# Nanobody variants against an Immunity protein 35 domain

The target was an Immunity protein 35 domain-containing protein from Streptomyces.

Target sequence: MTGTNPTDQIRAAAELLRALATAASTDETGRPTARWYFTEHGRHDSGYLYAANPTGPGARILRGGSSGPHGRGLRPHLAARHGEYIAAMDPTVGFALAAWLDSAVEDAGQVGPDPHALAVARQILDQETER

Starting nanobody sequence: QVQLVESGGGLVQAGGSLRLSCAASGSIDDLAEVGWYRQAPGKQRELVAAIYSDGDTVYGDFVKGRFTISRGNAKNTVYLQMNSLSVEDTAVYYCAAKKRLRPYYFREYWGQGTQVTVSS

Co-folded model of the target and the binder:
């Protein structure tokens, strides 16, 4: 982002996060994909990341691979520790976080920019921090 | 540890009916989802029908109203009533379940399958 104003950085992060959450909330056919969950498959510690579908079965978020004969394909999977974290941080959380950043922008005129909101914003924008 | 055992498969003439049963080792009330999947040789496993803990049901598009999933009177049983069967329904049918372990984390369980063969 071009500005160095902390409030502008918080605003830019909220806008980016909302755009990303919006884009991740539907697939190319318009089906909802905003709610995520992880399902352990077979052994502990690995499985698949799904987007919940209110009118049908969930859809795998990671694409590619094949199921192969007798269901023994090479479908993309995640380590359980990463899959569970990713599922918890789905687009619905993204929208809630963006709204919180919006309120931090609104309040900045009275109380200054919230340093925690600014820290979150800088992580989202992938900007260098002061050393 | 959820064990799932399917029964009711077999050979049937086209146009006929079969009723599949899935017996769980415990109450299905503890499961977020119980359903039926099928796999024909050389094809991907596909959803046939599922019933959720709230009683909602879903069906694969190919079902076209011919099959019905239901809970049995016993708390450990789920049925799939299959009517108007055709040769394209020939497959191994699997019972599967999901148990919620944590808010965003599920574990899947599968039965060993039951063969359904539809002859013309």
């Amino acid at each position: 982002m071009t500005g160095t104003n902390p409030t502008d950085q918080i605003r830019a992060a909220a806008e980016l996060l909302r755009a990303l959450a919006t884009a991740a909330s539907t697939d190319e056919t318009g089906r909802p994909t905003a709610r995520w969950y992880f399902t352990e498959h077979g052994r502990h510690d690995s499985g698949y990341l799904y987007a919940a579908n209110p009118t049908g079965p969930g859809a795998r978020i990671l694409r590619g691979g094949s199921s192969g004969p007798h269901g023994r394909g090479l479908r993309p999977h995640l380590a359980a520790r990463h899959g569970e974290y990713i599922a918890a941080m789905d687009p619905t959380v993204g929208f809630a976080l963006a709204a919180w950043l919006d309120s931090a922008v609104e309040d900045a005129g009275q109380v200054g920019p919230d340093p925690h909101a600014l820290a979150v914003a800088r992580q989202i924008l992938d900007q260098e921090t002061e050393r | 540890q959820v064990q799932l055992v399917e029964s009711g498969g077999g050979l049937v003439q086209a146009g006929g009916s079969l009723r599949l049963s899935c017996a769980a080792s415990g109450s299905i009330d503890d499961l977020a989802e119980v359903g039926w999947y099928r796999q024909a040789p050389g094809k991907q496993r596909e959803l046939v029908a599922a019933i959720y803990s709230d009683g909602d049901t879903v069906y694969g598009d190919f079902v076209k109203g011919r099959f019905t999933i239901s809970r049995g009177n016993a708390k450990n049983t789920v049925y799939l009533q299959m009517n108007s069967l055709s040769v394209e329904d020939t497959a191994v049918y699997y019972c599967a379940a999901k148990k919620r372990l944590r808010p965003y984390y599920f574990r899947e369980y599968w039965g060993q399958g039951t063969q359904v063969t539809v002859s013309s």

All structures and binding effects described here, however plausible, were computed rather than measured.

## CDR3 at the target strand and CDR2 at the target loop

Step 1. With Y104P (sequential numbering), predicted binding came out weaker than for the starting design, which was retained. In CDR3, Tyr104 had rested against target Ala87 and Ala88 and shared a backbone hydrogen bond with target Phe38. The variant could not be placed reliably, but proline lacks an amide hydrogen and may have disrupted this strand pairing.

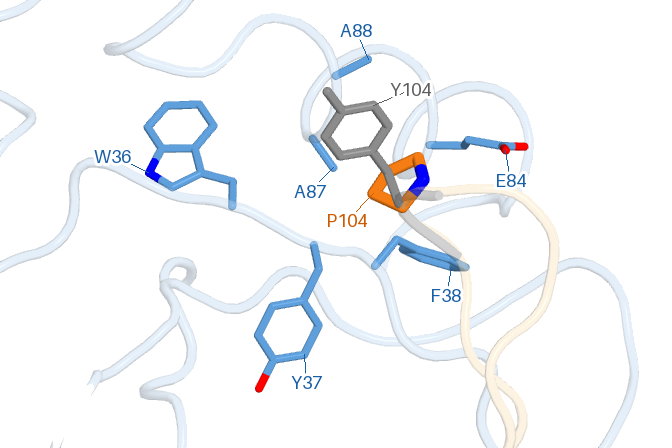
Y104P overlaid on the earlier pose, with the old side chain gray, the new one orange and target residues, including Phe38, Ala87 and Ala88, blue. In every panel, a dashed line is a polar contact in that particular model; the text follows the consensus of the predictions, so the two can differ.

Step 2. Binding was modelled for V58Y, and the result was a gain over the starting design. In CDR2, Val58 had touched target Thr55 and Gly56, whereas Tyr58 also reached Pro57. Aromatic rings pack well against proline, which probably helped. This variant became the current lead.

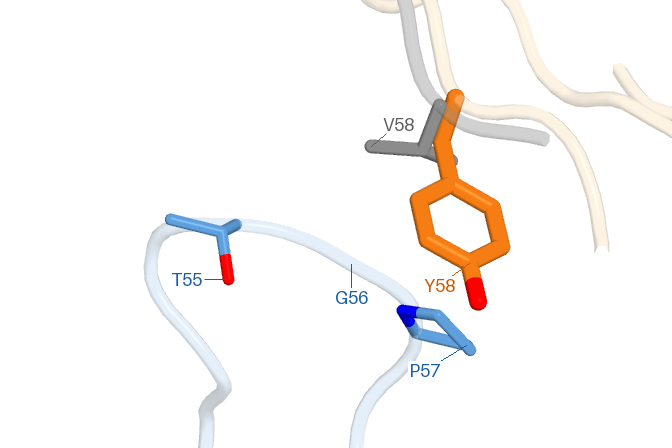
V58Y beside target Thr55, Gly56 and Pro57.

Step 3. Following Y58W/Y104K, the target was predicted to be bound far better than by the current lead. Binder Trp58 covered target Gly56 and Pro57 but released Thr55. Binder Lys104 kept the backbone bond to target Phe38 and the contact with Ala87, while losing Ala88. It added a salt bridge to target Asp90 and a hydrogen bond to the Trp36 backbone, plausibly offsetting the nearby positive charge of target Arg35. Both edits were carried forward, and neither could be credited alone.

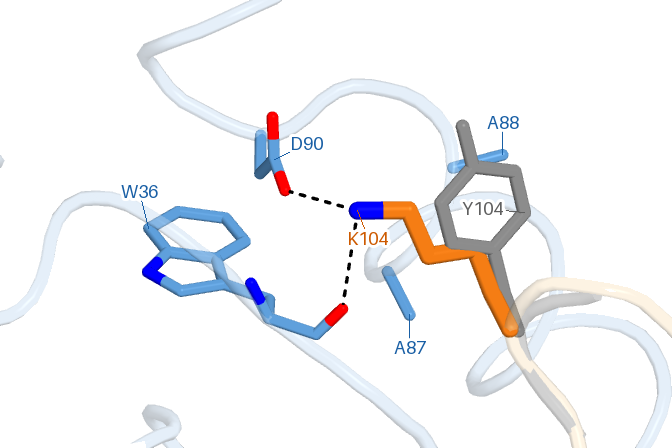
Y104K among target Trp36, Ala87, Ala88 and Asp90.

Step 4. With W58D, computed binding came out far weaker than for the current lead, and no dependable complex emerged. A short, charged aspartate was presumably a poor substitute for the broad ring that had covered target Gly56 and Pro57.

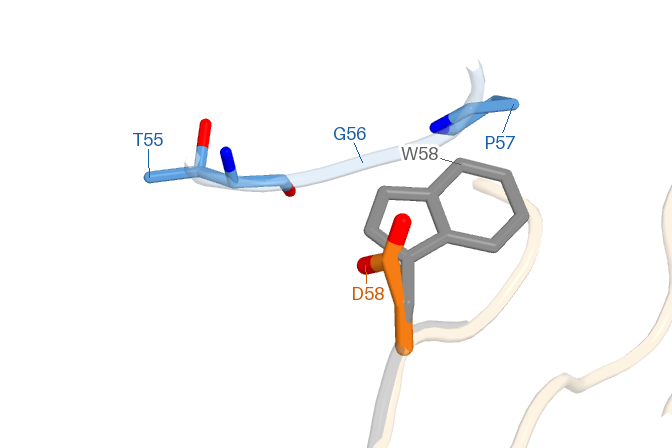
W58D overlaid on the earlier pose, near target Thr55, Gly56 and Pro57.

## The strand, the adjoining helix and the Pro57 loop

Step 5. Modelling of Y105H showed a loss of binding relative to the current lead. Binder Tyr105 had spanned Phe38 and Glu40 on the target strand and Ala80 and Glu84 on the helix, hydrogen bonding to Glu40. Histidine bonded to both glutamates but no longer reached Ala80. Binder Lys104 also lost its bond to target Trp36, and binder Arg102 its packing against Glu84. Minor compensation may have come from new packing of binder Lys104 and Arg107 against the strand.

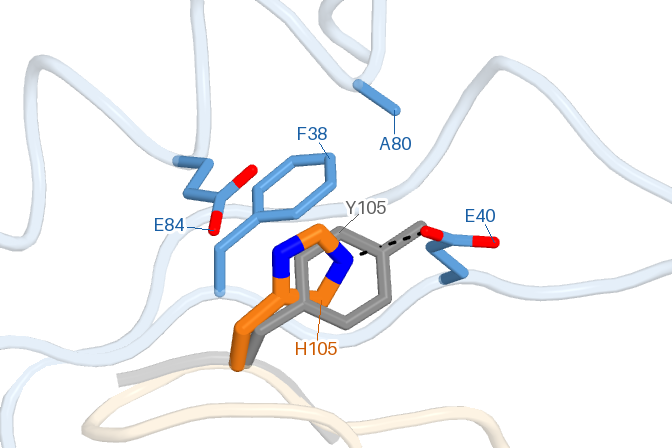
Y105H among target Phe38, Glu40, Ala80 and Glu84.

Step 6. Following K98D, the target was expected to be bound far worse than by the current lead. Binder Lys98 had only grazed target Tyr37 and Thr39, and the variant's placement was uncertain, so the contacts did not explain so large a loss. A negative charge may have been unwelcome near a target strand bearing Glu40.

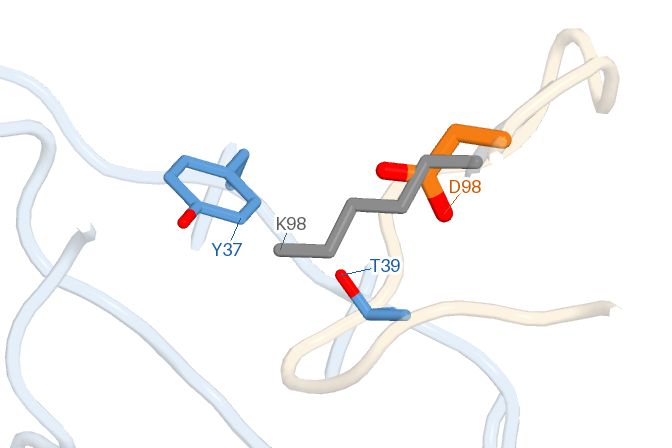
K98D overlaid on the earlier pose, near target Tyr37 and Thr39.

Step 7. With W58M, predicted binding was weaker than for the current lead. Methionine lay against target Thr55 and Gly56 but missed Pro57, as valine had. A hydrogen bond gained between binder Lys98 and target Tyr37 did not make up the difference, suggesting that an aromatic face against the proline was valuable.

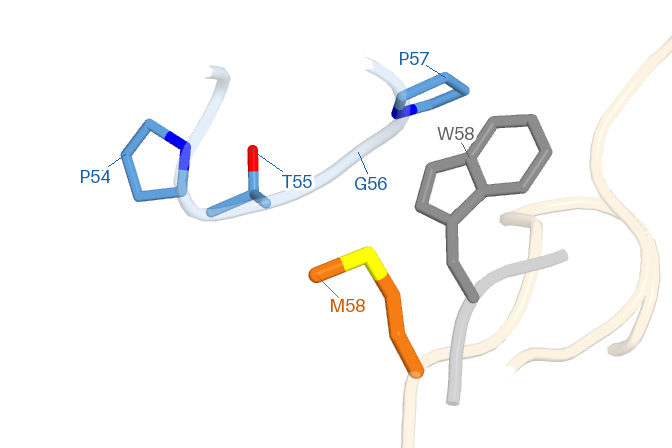
W58M beside target Pro54, Thr55, Gly56 and Pro57.

Step 8. Binding was computed for Y105T, and the result was a loss relative to the current lead. Threonine touched target Glu40 and Glu84 and hydrogen bonded to the latter, but was apparently too short to reach Phe38 and Ala80. Binder Arg102 gained a salt bridge to target Glu40, while binder Lys104 again lost its bond to target Trp36.

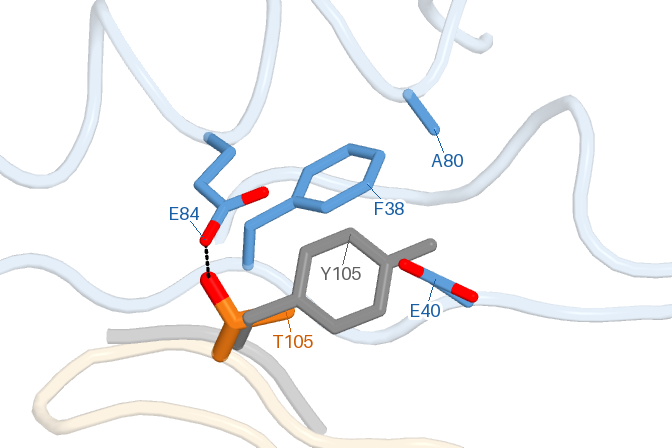
Y105T among target Phe38, Glu40, Ala80 and Glu84.

Step 9. Following R102S, the target was predicted to be bound far less well than by the current lead. Binder Arg102 had leaned against target Glu84 and formed a salt bridge with it. The variant gave no trustworthy structure, but serine had neither the reach nor the charge to reproduce that pairing.

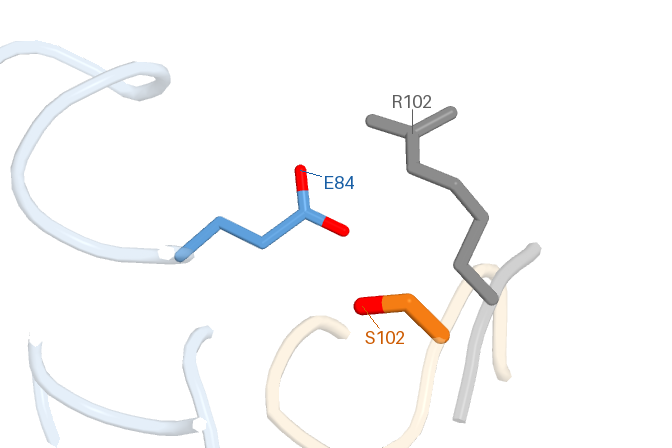
R102S overlaid on the earlier pose, near target Glu84.

Step 10. With K98L, modelled binding came out weaker than for the current lead. Leucine brushed target Thr39 and lost lysine's faint contact with Tyr37. The order of lysine, then leucine, then aspartate suggested that charge mattered more than packing at this position.

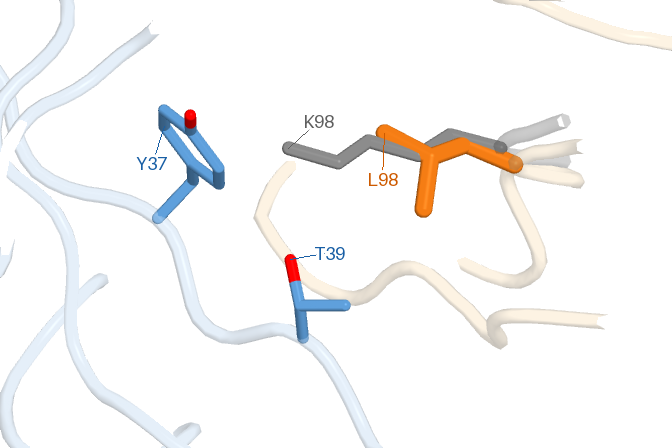
K98L beside target Tyr37 and Thr39.

Step 11. The binding prediction for R102Y was a large loss relative to the current lead, with no reliable arrangement of the complex. Since bulky tyrosine and small serine both fared badly, arginine's salt bridge to target Glu84 probably counted for more than its size.

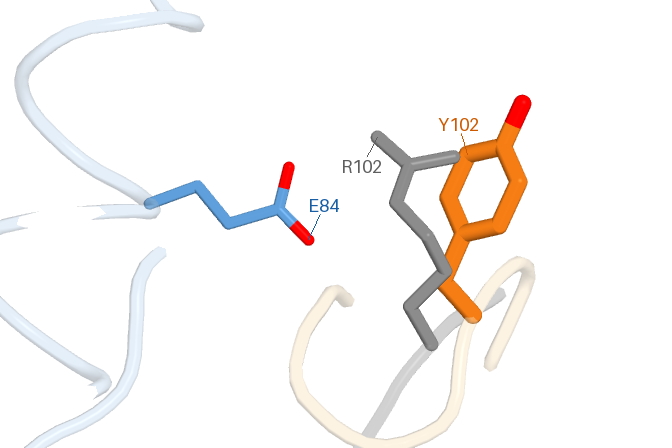
R102Y overlaid on the earlier pose, near target Glu84.

Step 12. Following Y105F, the target was expected to be bound about as well as by the current lead. Phenylalanine preserved the packing against target Phe38, Glu40, Ala80 and Glu84 without the hydrogen bond to Glu40, implying that the hydroxyl contributed little. The design from step 3 remained the current lead.

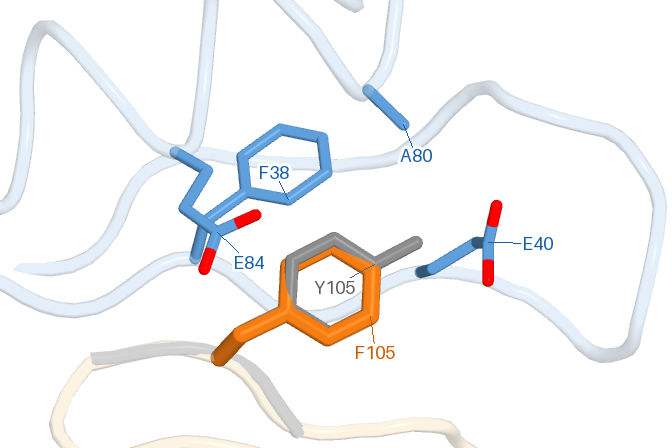
Y105F among target Phe38, Glu40, Ala80 and Glu84.

## The CDR2 rim and the CDR3 strand

Step 13. With D56R, predicted binding came out stronger than for the current lead, and the edit was carried forward. Binder Asp56 had made no lasting contact, and arginine only skimmed target Pro54, too little to explain the gain. The switch from negative to positive charge may have improved longer-range electrostatics.

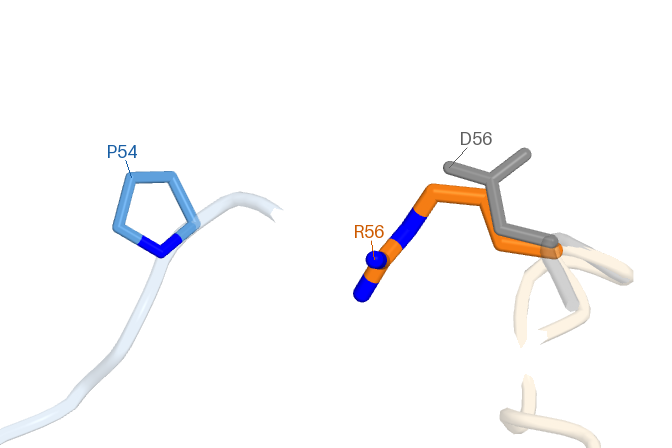
D56R beside target Pro54.

Step 14. Binding was modelled for F106N, and the result was a loss relative to the current lead. Binder Phe106 had lain across target Tyr37 and Thr39. Asparagine kept the backbone bonds to target Phe38 and Glu40 and added a hydrogen bond to Thr39, but left Tyr37, so lost aromatic packing was a likely cause. Nearby, binder Lys104 picked up target Tyr37 but lost its Trp36 bond, and binder Arg102 stopped packing against target Glu84.

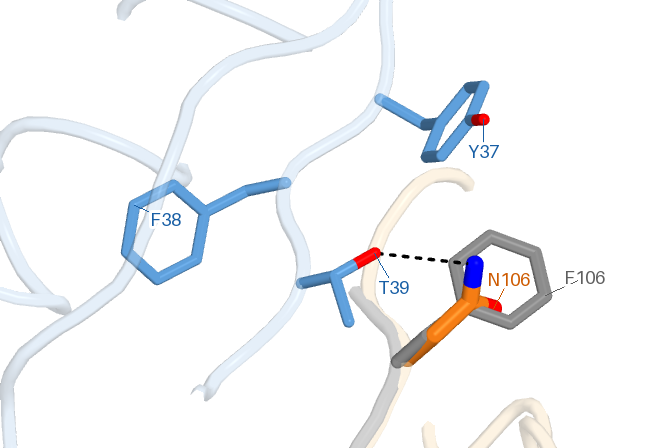
F106N along target Tyr37, Phe38 and Thr39.

Step 15. Following K104I/E108W, the target was predicted to be bound far worse than by the current lead. Binder Ile104 touched target Tyr37, Ala87 and Ala88 and stayed paired with Phe38, but gave up the Asp90 salt bridge and the Trp36 bond. Binder Trp108 kept glutamate's contacts with target Glu40 and His41 and added Thr39. Elsewhere, binder Lys98 gained a bond to target Tyr37, and binder Arg102 lost its packing against target Glu84. Removing the polar contacts of Lys104 was a plausible cause, although neither edit was tested alone.

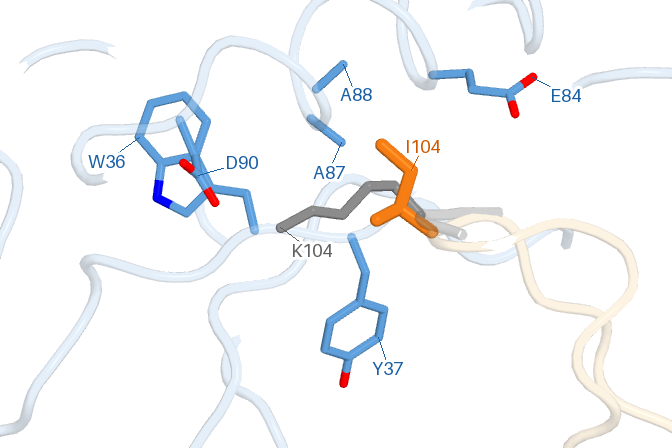
K104I among target residues including Trp36, Tyr37, Ala87, Ala88 and Asp90.

Step 16. With Y105R, computed binding came out about equal to that of the current lead. Arginine gave up target Phe38 and Ala80 but formed salt bridges with Glu40 and Glu84, while binder Arg102 lost its packing against the latter. Charge pairing appeared to compensate for the missing ring, as the hydrogen bonds of histidine and threonine had not. Tyr105 was retained in the binder.

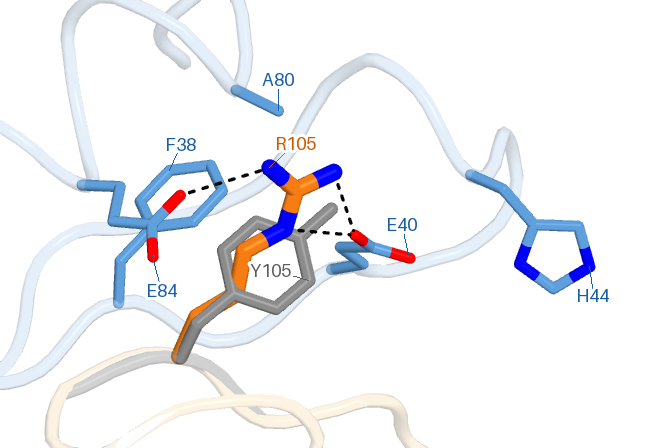
Y105R among target Phe38, Glu40, His44, Ala80 and Glu84.

## The whole interface

The best design came from step 13. It carried D56R/V58W/Y104K relative to the start and was predicted to bind far better, through a confidently modelled interface.

Final nanobody sequence: QVQLVESGGGLVQAGGSLRLSCAASGSIDDLAEVGWYRQAPGKQRELVAAIYSDGRTWYGDFVKGRFTISRGNAKNTVYLQMNSLSVEDTAVYYCAAKKRLRPKYFREYWGQGTQVTVSS

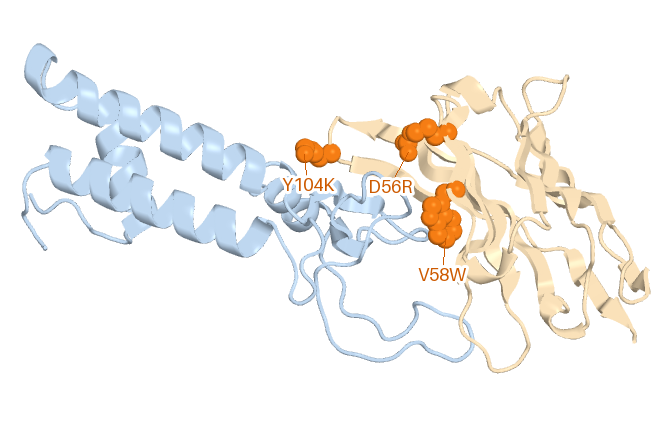
The final complex, with the target pale blue, the binder pale orange and the side chains changed by D56R/V58W/Y104K as orange spheres.

The predictions favored a CDR3 whose backbone paired with target Phe38 and Glu40 through positions 104, 106 and 108. Around that pairing, positive side chains met the target's acids: binder Arg102 with Glu84, Lys104 with Asp90, and the unvaried Arg107 with Glu40. Binder position 105 accepted either a six-membered aromatic ring or arginine, while phenylalanine was preferred at 106 and lysine at 98. In CDR2, the predictions favored a large aromatic at 58, over target Gly56 and Pro57, and arginine rather than aspartate at 56.

They disfavored proline at binder position 104, histidine or threonine at 105, asparagine at 106, methionine at 58 and leucine at 98. The largest predicted losses followed aspartate at 58 or 98, uncharged replacements for Arg102, and the K104I/E108W pair.